User: How does a binder cover exposed hydrophobic side chains when acidic ones lie right beside them? That is the problem on this NF038129 family PEP-CTERM protein from the Telluria group.

Target: MKRLSGVLALLFACATACAGPSYHVVVDTQAYAGQSGYLDFLILGQAAASPIHATLTGFSGIADDGGGAPIFLGDVGGSSTTGVVLGNAEGWNEFGQWTRFGGHIVFDVRLDVDPQPGAGNTLEVALLDRDLNFLRAAGDAIVFATLPGQDPVVTHTDDVRLPEAPAAALCVTGLALLGLARRRRA

Starting 64-residue minibinder: MKKHKLPVEDKEKFEEFADILKGSADKYGITVEFDENRNIYFYYDDKEKEFFKRLIPRLEKRLD

Folding the sequences together gives this model.
């Protein structure tokens, strides 16, 4: 009884410490002040890809002037108020939030990647005008490239900041905990 | 009926795009064909034009 309770407590602690990587994202849209368009999130799914989910929460800086309907295509659910979840169950999975640009747009992203082997996936985030063209010549503002069993590779433009990038810290902590557990067994 | 050709020189990118498009093109009314030279052909009518105009730039970005 006591030994089983101790093992369950340890497993529970490990499960909570190994939550998928999360990112706090700040997009500076001042270059586009006076324009309206979309903050757009896209996952292009492959049939052979490992399942992934991107959970978007904590939106601030959205200035919805009613000039466009939100975009929900494919494996997408929720709302900008309650949180949006994009998956890769379809080929085209897109959430677009209409907004007036000019300020800082802030949101959190949690990426959950099934550990089973499979093709990688990419979450792409862009600023689009009302005609759905890229506002930036370079295209996406931030890209999260995922592979099962690996840390996401994150690339972004100068106007995007990730002031707290907990993914690397969480992975280091997880490896340290696994290392300590292995040492006790040896 | 309108036609657009997207050449994809990288074999791995071609196979990735084919997998994505086979899973989604029928849902949005776009017919997709592939040839032996890694060209992707898109066929669409005016009512699918707005989705098609979103599709191509996003695929082209993935080619670098």

Model: It has to bury nonpolar surface while leaving carboxylates either water or a polar partner. The target's strands carry Leu42, Leu44, Leu73 and Trp92 alongside Asp40, Glu94 and Glu124, and the binder meets them with two helices and a loop. All structures and binding effects here are computed, not measured. Each mutant is made from, and compared with, the best design so far, called the template.

User: What happens with phenylalanine 51 to aspartate and arginine 54 to isoleucine, in the binder's second helix?

Model: Predicted affinity falls. In the template, Phe51 rests against the target's Leu73 and Trp92, and Arg54 pairs with its Glu94. The mutant has no reliable pose, but charging a hydrophobic contact and removing a salt bridge could both hurt.

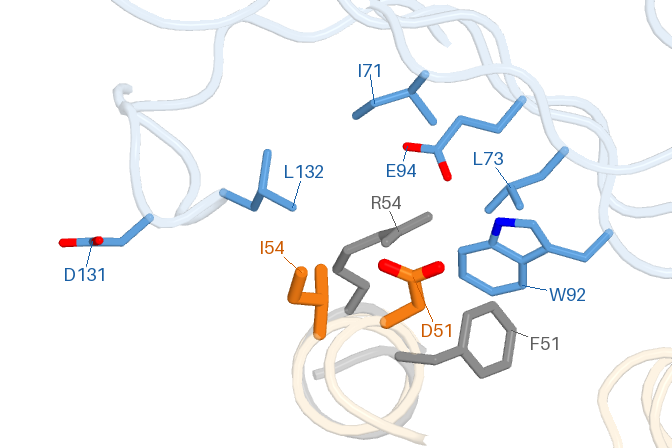
Phenylalanine 51 to aspartate and arginine 54 to isoleucine, with old side chains gray, new ones orange, and target residues, including Leu73, Trp92 and Glu94, blue. Only one of the repeated predictions is pictured each time, with dashes for its possible hydrogen bonds; a bond that most other predictions lack is treated as absent in the text.

User: And leucine 55 to lysine, arginine 58 to tyrosine and arginine 62 to serine, along that helix?

Model: This mutant is predicted to bind more weakly. Leu55 normally touches target Trp92, and both arginines pair with target Glu124. The new contacts are uncertain, and the three effects cannot be separated.

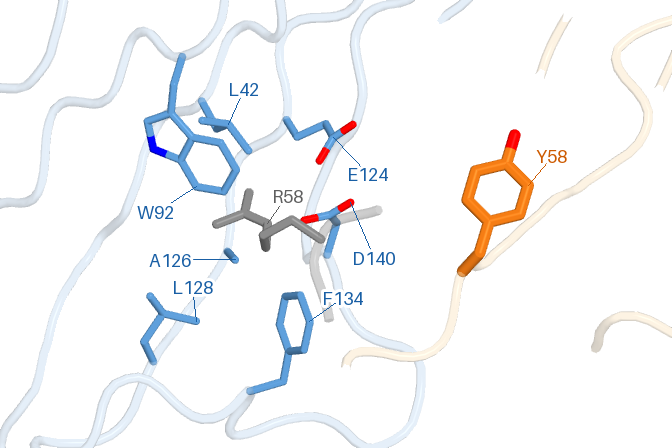
Arginine 58 to tyrosine, overlaid on the template's pose near target Trp92 and Glu124.

User: What about isoleucine 20 to glutamine, in the first helix, with arginine 58 to glutamate?

Model: It is a poorer predicted binder, with no dependable placement. Glutamine may suit target Leu44 less well than Ile20 does, and Glu58 would probably be repelled by the arginine's target partners, Asp40, Glu124 and Asp140.

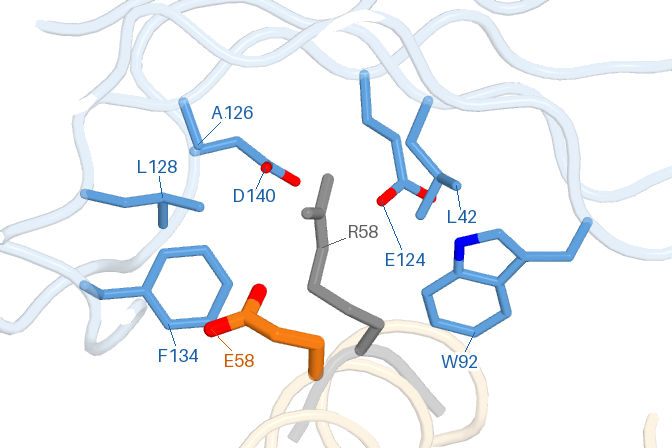
Arginine 58 to glutamate on the template's pose, with target Glu124 and Asp140.

User: Serine 24 to tyrosine, in the loop, with arginine 62 to tyrosine?

Model: Predicted affinity drops. Ser24 lies against target Gly91, where a ring may not fit, and tyrosine cannot reproduce Arg62's salt bridge to target Glu124. Neither ring can be placed with confidence.

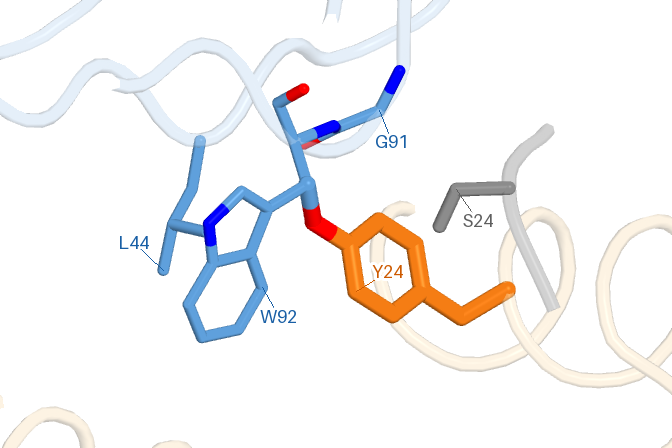
Serine 24 to tyrosine beside target Leu44, Gly91 and Trp92.

User: Glutamate 16 to leucine, aspartate 19 to glutamine and arginine 58 to asparagine?

Model: Weaker binding is predicted. On the first helix, Glu16 and Asp19 meet target Gln46, and Asp19 hydrogen-bonds to the backbone of target Ala47. The new pose is unresolved, but that bond may go, and Asn58 may cover less of target Leu42, Trp92 and Phe134.

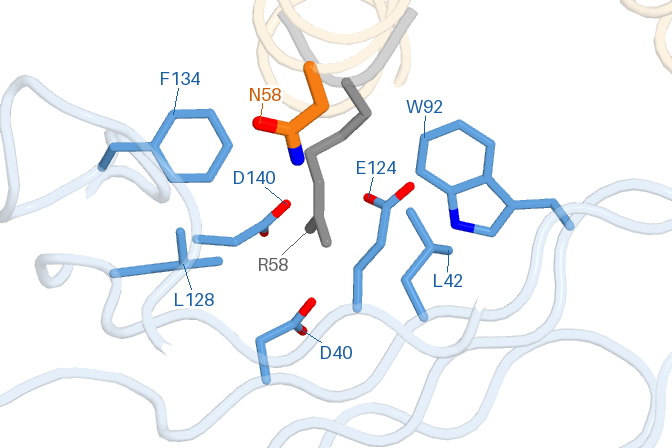
Arginine 58 to asparagine on the template's pose, among target Asp40, Leu42 and Phe134.

User: How about glutamate 16 to aspartate, arginine 54 to glutamine and lysine 61 to methionine?

Model: The result is a poorer predicted binder. Lys61 lies along target Phe134 and Gly139 and donates a hydrogen bond to the target backbone at Ala138, which methionine's side chain cannot do. Gln54 also lacks the charge for a salt bridge. Without a clear pose, either loss is plausible.

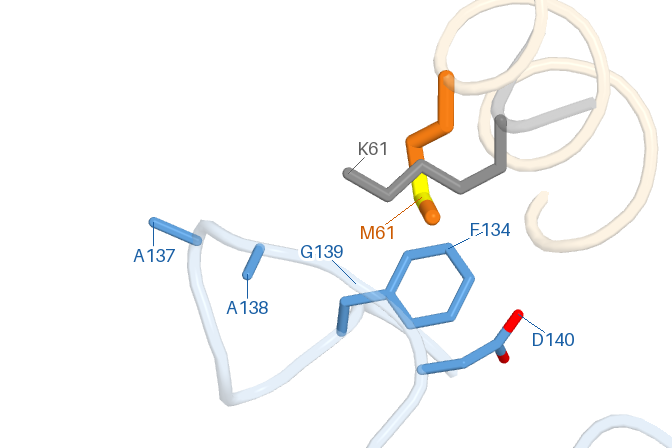
Lysine 61 to methionine near target Phe134, Ala138 and Gly139.

User: Glutamate 16 to leucine, aspartate 19 to lysine and arginine 62 to lysine?

Model: Predicted affinity falls, and the starting design remains the template. Lys62 keeps the charge but may not reach both target Thr122 and Glu124 as arginine does, while Lys19 may forfeit the bond to target Ala47. The mutant's own geometry is uncertain.

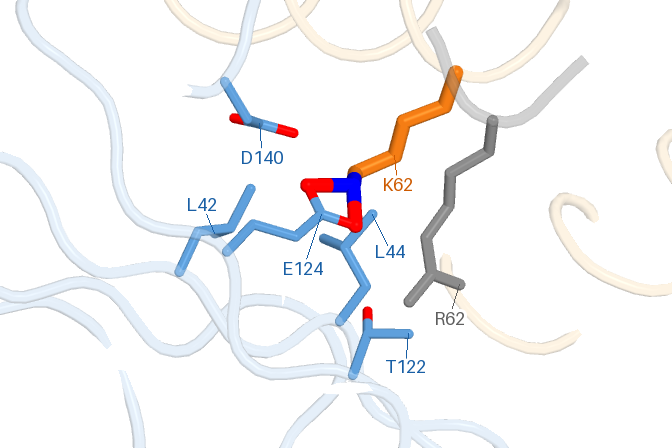
Arginine 62 to lysine beside target Leu44, Thr122 and Glu124.

User: Alanine 25 to leucine with glutamate 50 to aspartate?

Model: Predicted affinity rises sharply. Neither original residue touches the target steadily. Now Leu25 reaches from the loop to target Trp92, and Asp50, on the second helix, meets target Leu132. Binder Arg54 also settles against target Ile71, Glu94 and Leu128, although Ser24 loses its contact. Wider hydrophobic coverage probably helps, but neither substitution is tested alone. Both enter the template.

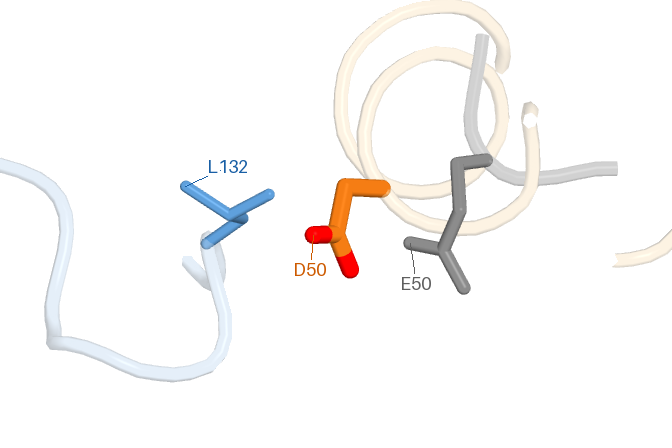
Glutamate 50 to aspartate next to target Leu132.

User: Lysine 53 to glutamate and arginine 54 to glutamate?

Model: This mutant is predicted to bind far more weakly. Lys53 only grazes the target, whereas Arg54 is well packed and paired with target Glu94. No trustworthy pose emerges, but repulsion from target Glu94 and Asp131 is a reasonable inference.

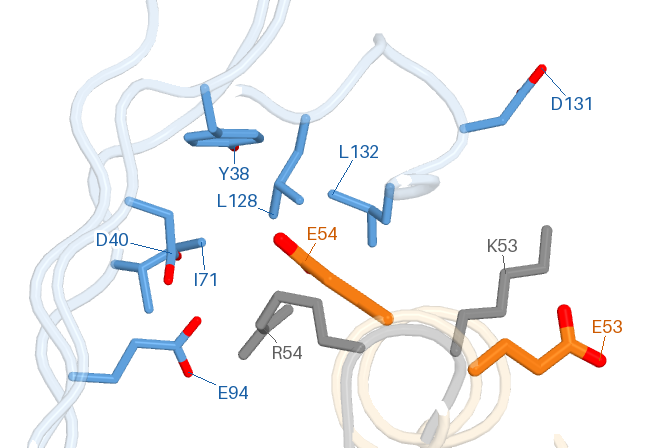
Lysine 53 and arginine 54, each to glutamate, on the template's pose near target Glu94 and Asp131.

User: Arginine 54 to methionine, arginine 58 to serine and leucine 59 to tryptophan?

Model: Predicted affinity falls steeply, leaving the pose undefined. Met54 cannot form a salt bridge, Ser58 offers little packing surface, and Trp59 may crowd target Trp92, which Leu59 touches.

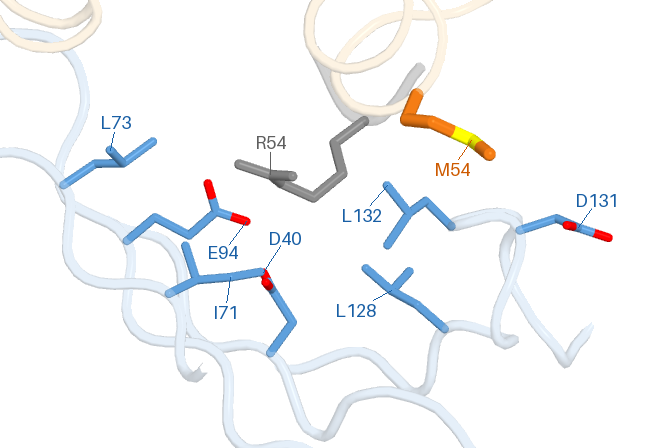
Arginine 54 to methionine on the template's pose, with target Ile71, Glu94 and Leu128.

User: What of glutamate 16 to lysine, arginine 54 to glutamate and arginine 62 to alanine?

Model: That makes a much poorer predicted binder. Its contacts are unclear, but Glu54 would again face target Glu94, and Ala62 is probably too short to replace arginine against target Leu44 and Glu124.

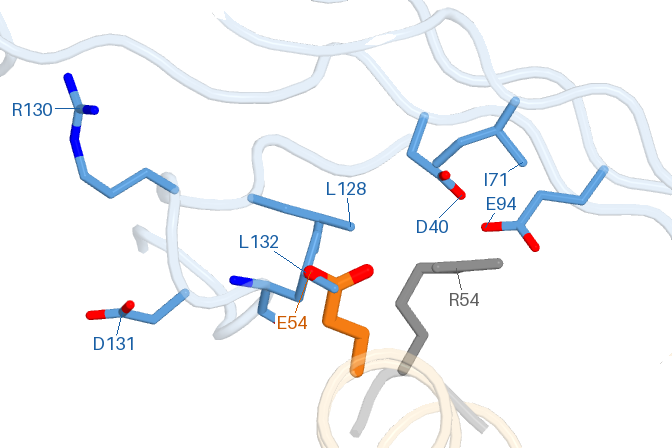
Arginine 54 to glutamate, overlaid on the template's pose near target Glu94 and Leu132.

User: Glutamate 16 to serine, phenylalanine 51 to glutamate and arginine 58 to phenylalanine?

Model: Much weaker binding is predicted, with no settled pose. Glu51 would bring charge to target Leu73 and Trp92, while Phe58 would offer target Asp40 no polar partner. Either mismatch could contribute.

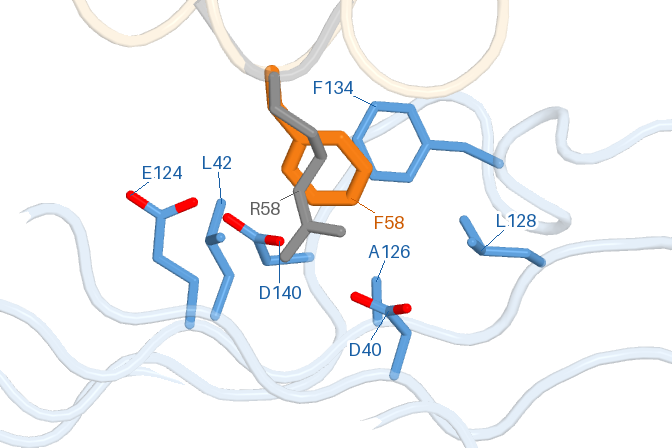
Arginine 58 to phenylalanine on the template's pose, beside target Asp40, Leu42 and Glu124.

User: Glutamate 16 to serine with leucine 55 to proline?

Model: Predicted affinity plunges. Proline lacks the backbone hydrogen that a helix needs, so it may distort the second helix as well as remove Leu55's contact with target Trp92. The modelled complex is too uncertain to confirm this.

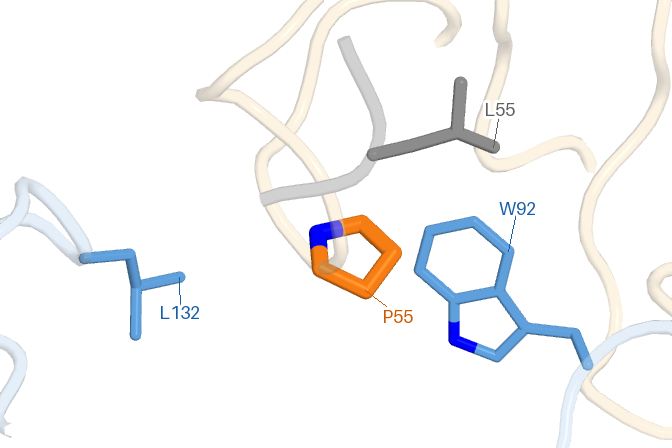
Leucine 55 to proline on the template's pose, near target Trp92 and Leu132.

User: Isoleucine 20 to asparagine with arginine 58 to phenylalanine?

Model: It is a far poorer predicted binder and cannot be placed reliably. Asn20 probably gives up Ile20's nonpolar fit against target Leu44 and Gly91, and Phe58 cannot hydrogen-bond to the acids that arginine engages.

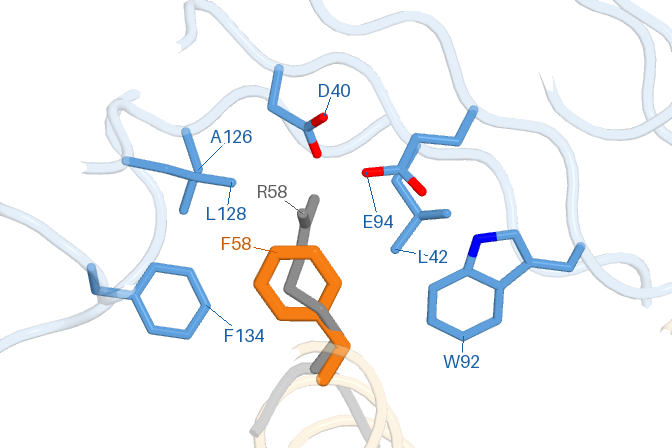
Arginine 58 to phenylalanine among target Asp40, Trp92 and Phe134.

User: Aspartate 19 to tryptophan, tyrosine 28 to isoleucine and lysine 53 to tyrosine?

Model: Predicted affinity falls a long way. Trp19 and Tyr53 make no lasting contact, so the bond to target Ala47 disappears. In the loop, Ile28 still touches target Leu73 but lacks Tyr28's hydrogen bond to the backbone of target Gly74. The binder also shifts, taking Leu25 off target Trp92 and loosening Arg54's packing. Those backbone bonds may help hold it in register.

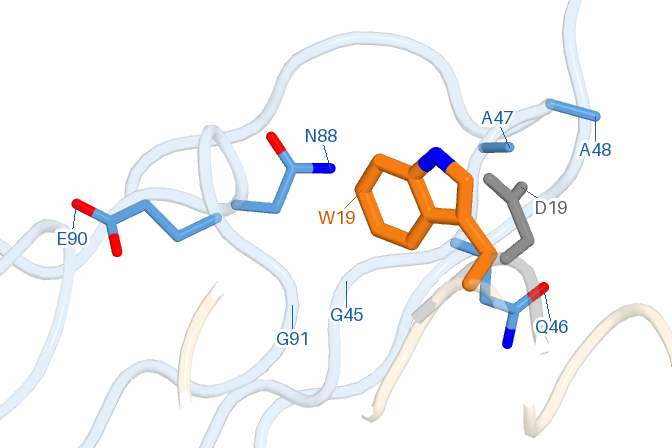
Aspartate 19 to tryptophan near target Gln46 and Ala47.

User: Aspartate 50 to glutamate with arginine 58 to tyrosine?

Model: The mutant is predicted to bind much more weakly, so the template stands. Restoring Glu50 may sacrifice the contact with target Leu132, and tyrosine may be too bulky for Arg58's site. There is no firm pose to distinguish these explanations.

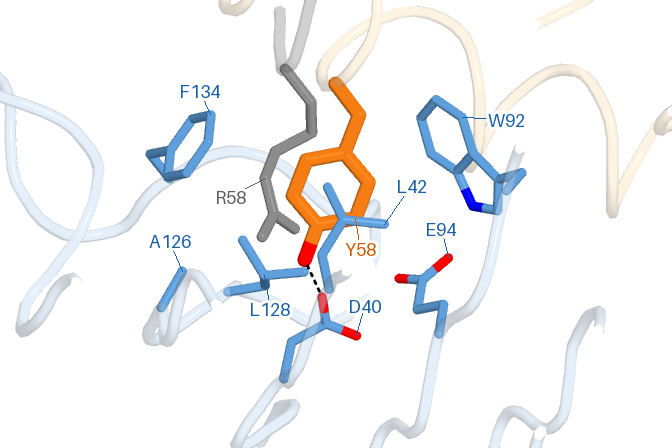
Arginine 58 to tyrosine among target Asp40, Leu42 and Trp92.

User: Glutamate 16 to methionine, proline 57 to leucine and arginine 58 to histidine?

Model: This mutant is predicted to bind far more tightly and becomes the template. Met16 keeps the contact with target Gln46. Leu57 touches target Asn133 as well as Phe134, and removing proline may steady the helix. His58 gives up arginine's salt bridges, yet hydrogen-bonds to target Asp40 and still nestles against target Leu42, Trp92 and Phe134.

Nearby, binder Lys61 trades its bond to target Ala138 for a salt bridge with target Glu124, and Lys53 engages target Leu132 and the Asp131 backbone. Arginine is therefore dispensable at 58 in this setting, though no single substitution can take the credit.

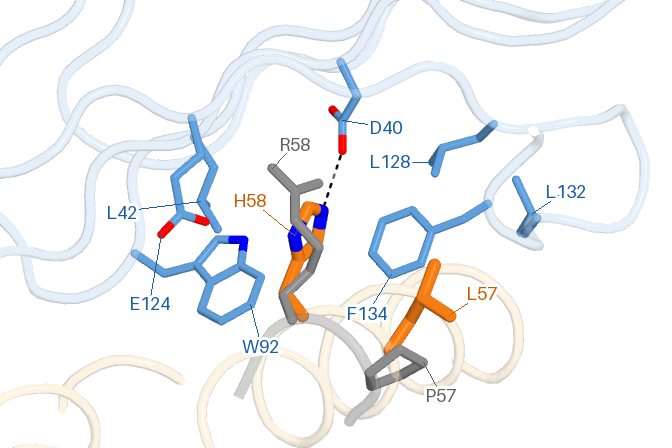
Proline 57 to leucine and arginine 58 to histidine, with target Asp40, Trp92 and Phe134.

User: Which design is best overall?

Model: That one, a far better predicted binder than the start. It carries the new residues Met16, Leu25, Asp50, Leu57 and His58.

Final sequence: MKKHKLPVEDKEKFEMFADILKGSLDKYGITVEFDENRNIYFYYDDKEKDFFKRLILHLEKRLD

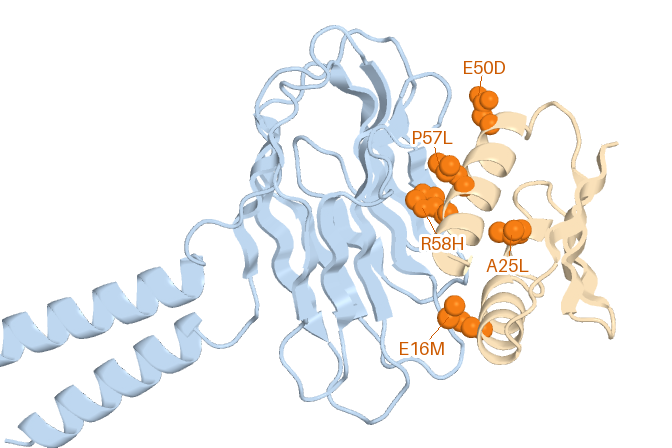
The final complex, with the target pale blue, the binder pale orange and side chains that differ from the start as orange spheres.

User: So what does this target want from a binder?

Model: The predictions favor a hydrophobic center, with binder Leu25, Phe51, Leu55 and Leu59 around target Trp92, flanked by Ile20 on target Leu44 and Leu57 on target Phe134. Beside it, they favor side chains that both pack and satisfy an acid: Arg54 for target Glu94, His58 for target Asp40, and Lys61 and Arg62 for target Glu124. At the edges, binder Asp19, Tyr28 and Lys53 hydrogen-bond to the target backbone, Lys27 pairs with target Glu90, and Asp50 meets target Leu132.

Because the substitutions come in groups, the warnings are inferences. The predictions argue against acids at binder positions 54 and 58, polar or charged residues at 20, 51 and 55, and proline within the second helix. At 58, phenylalanine, tyrosine, serine and asparagine appear only in poorer predicted binders, so the favored choice is histidine or arginine, which can cover the nonpolar surface while partnering target Asp40.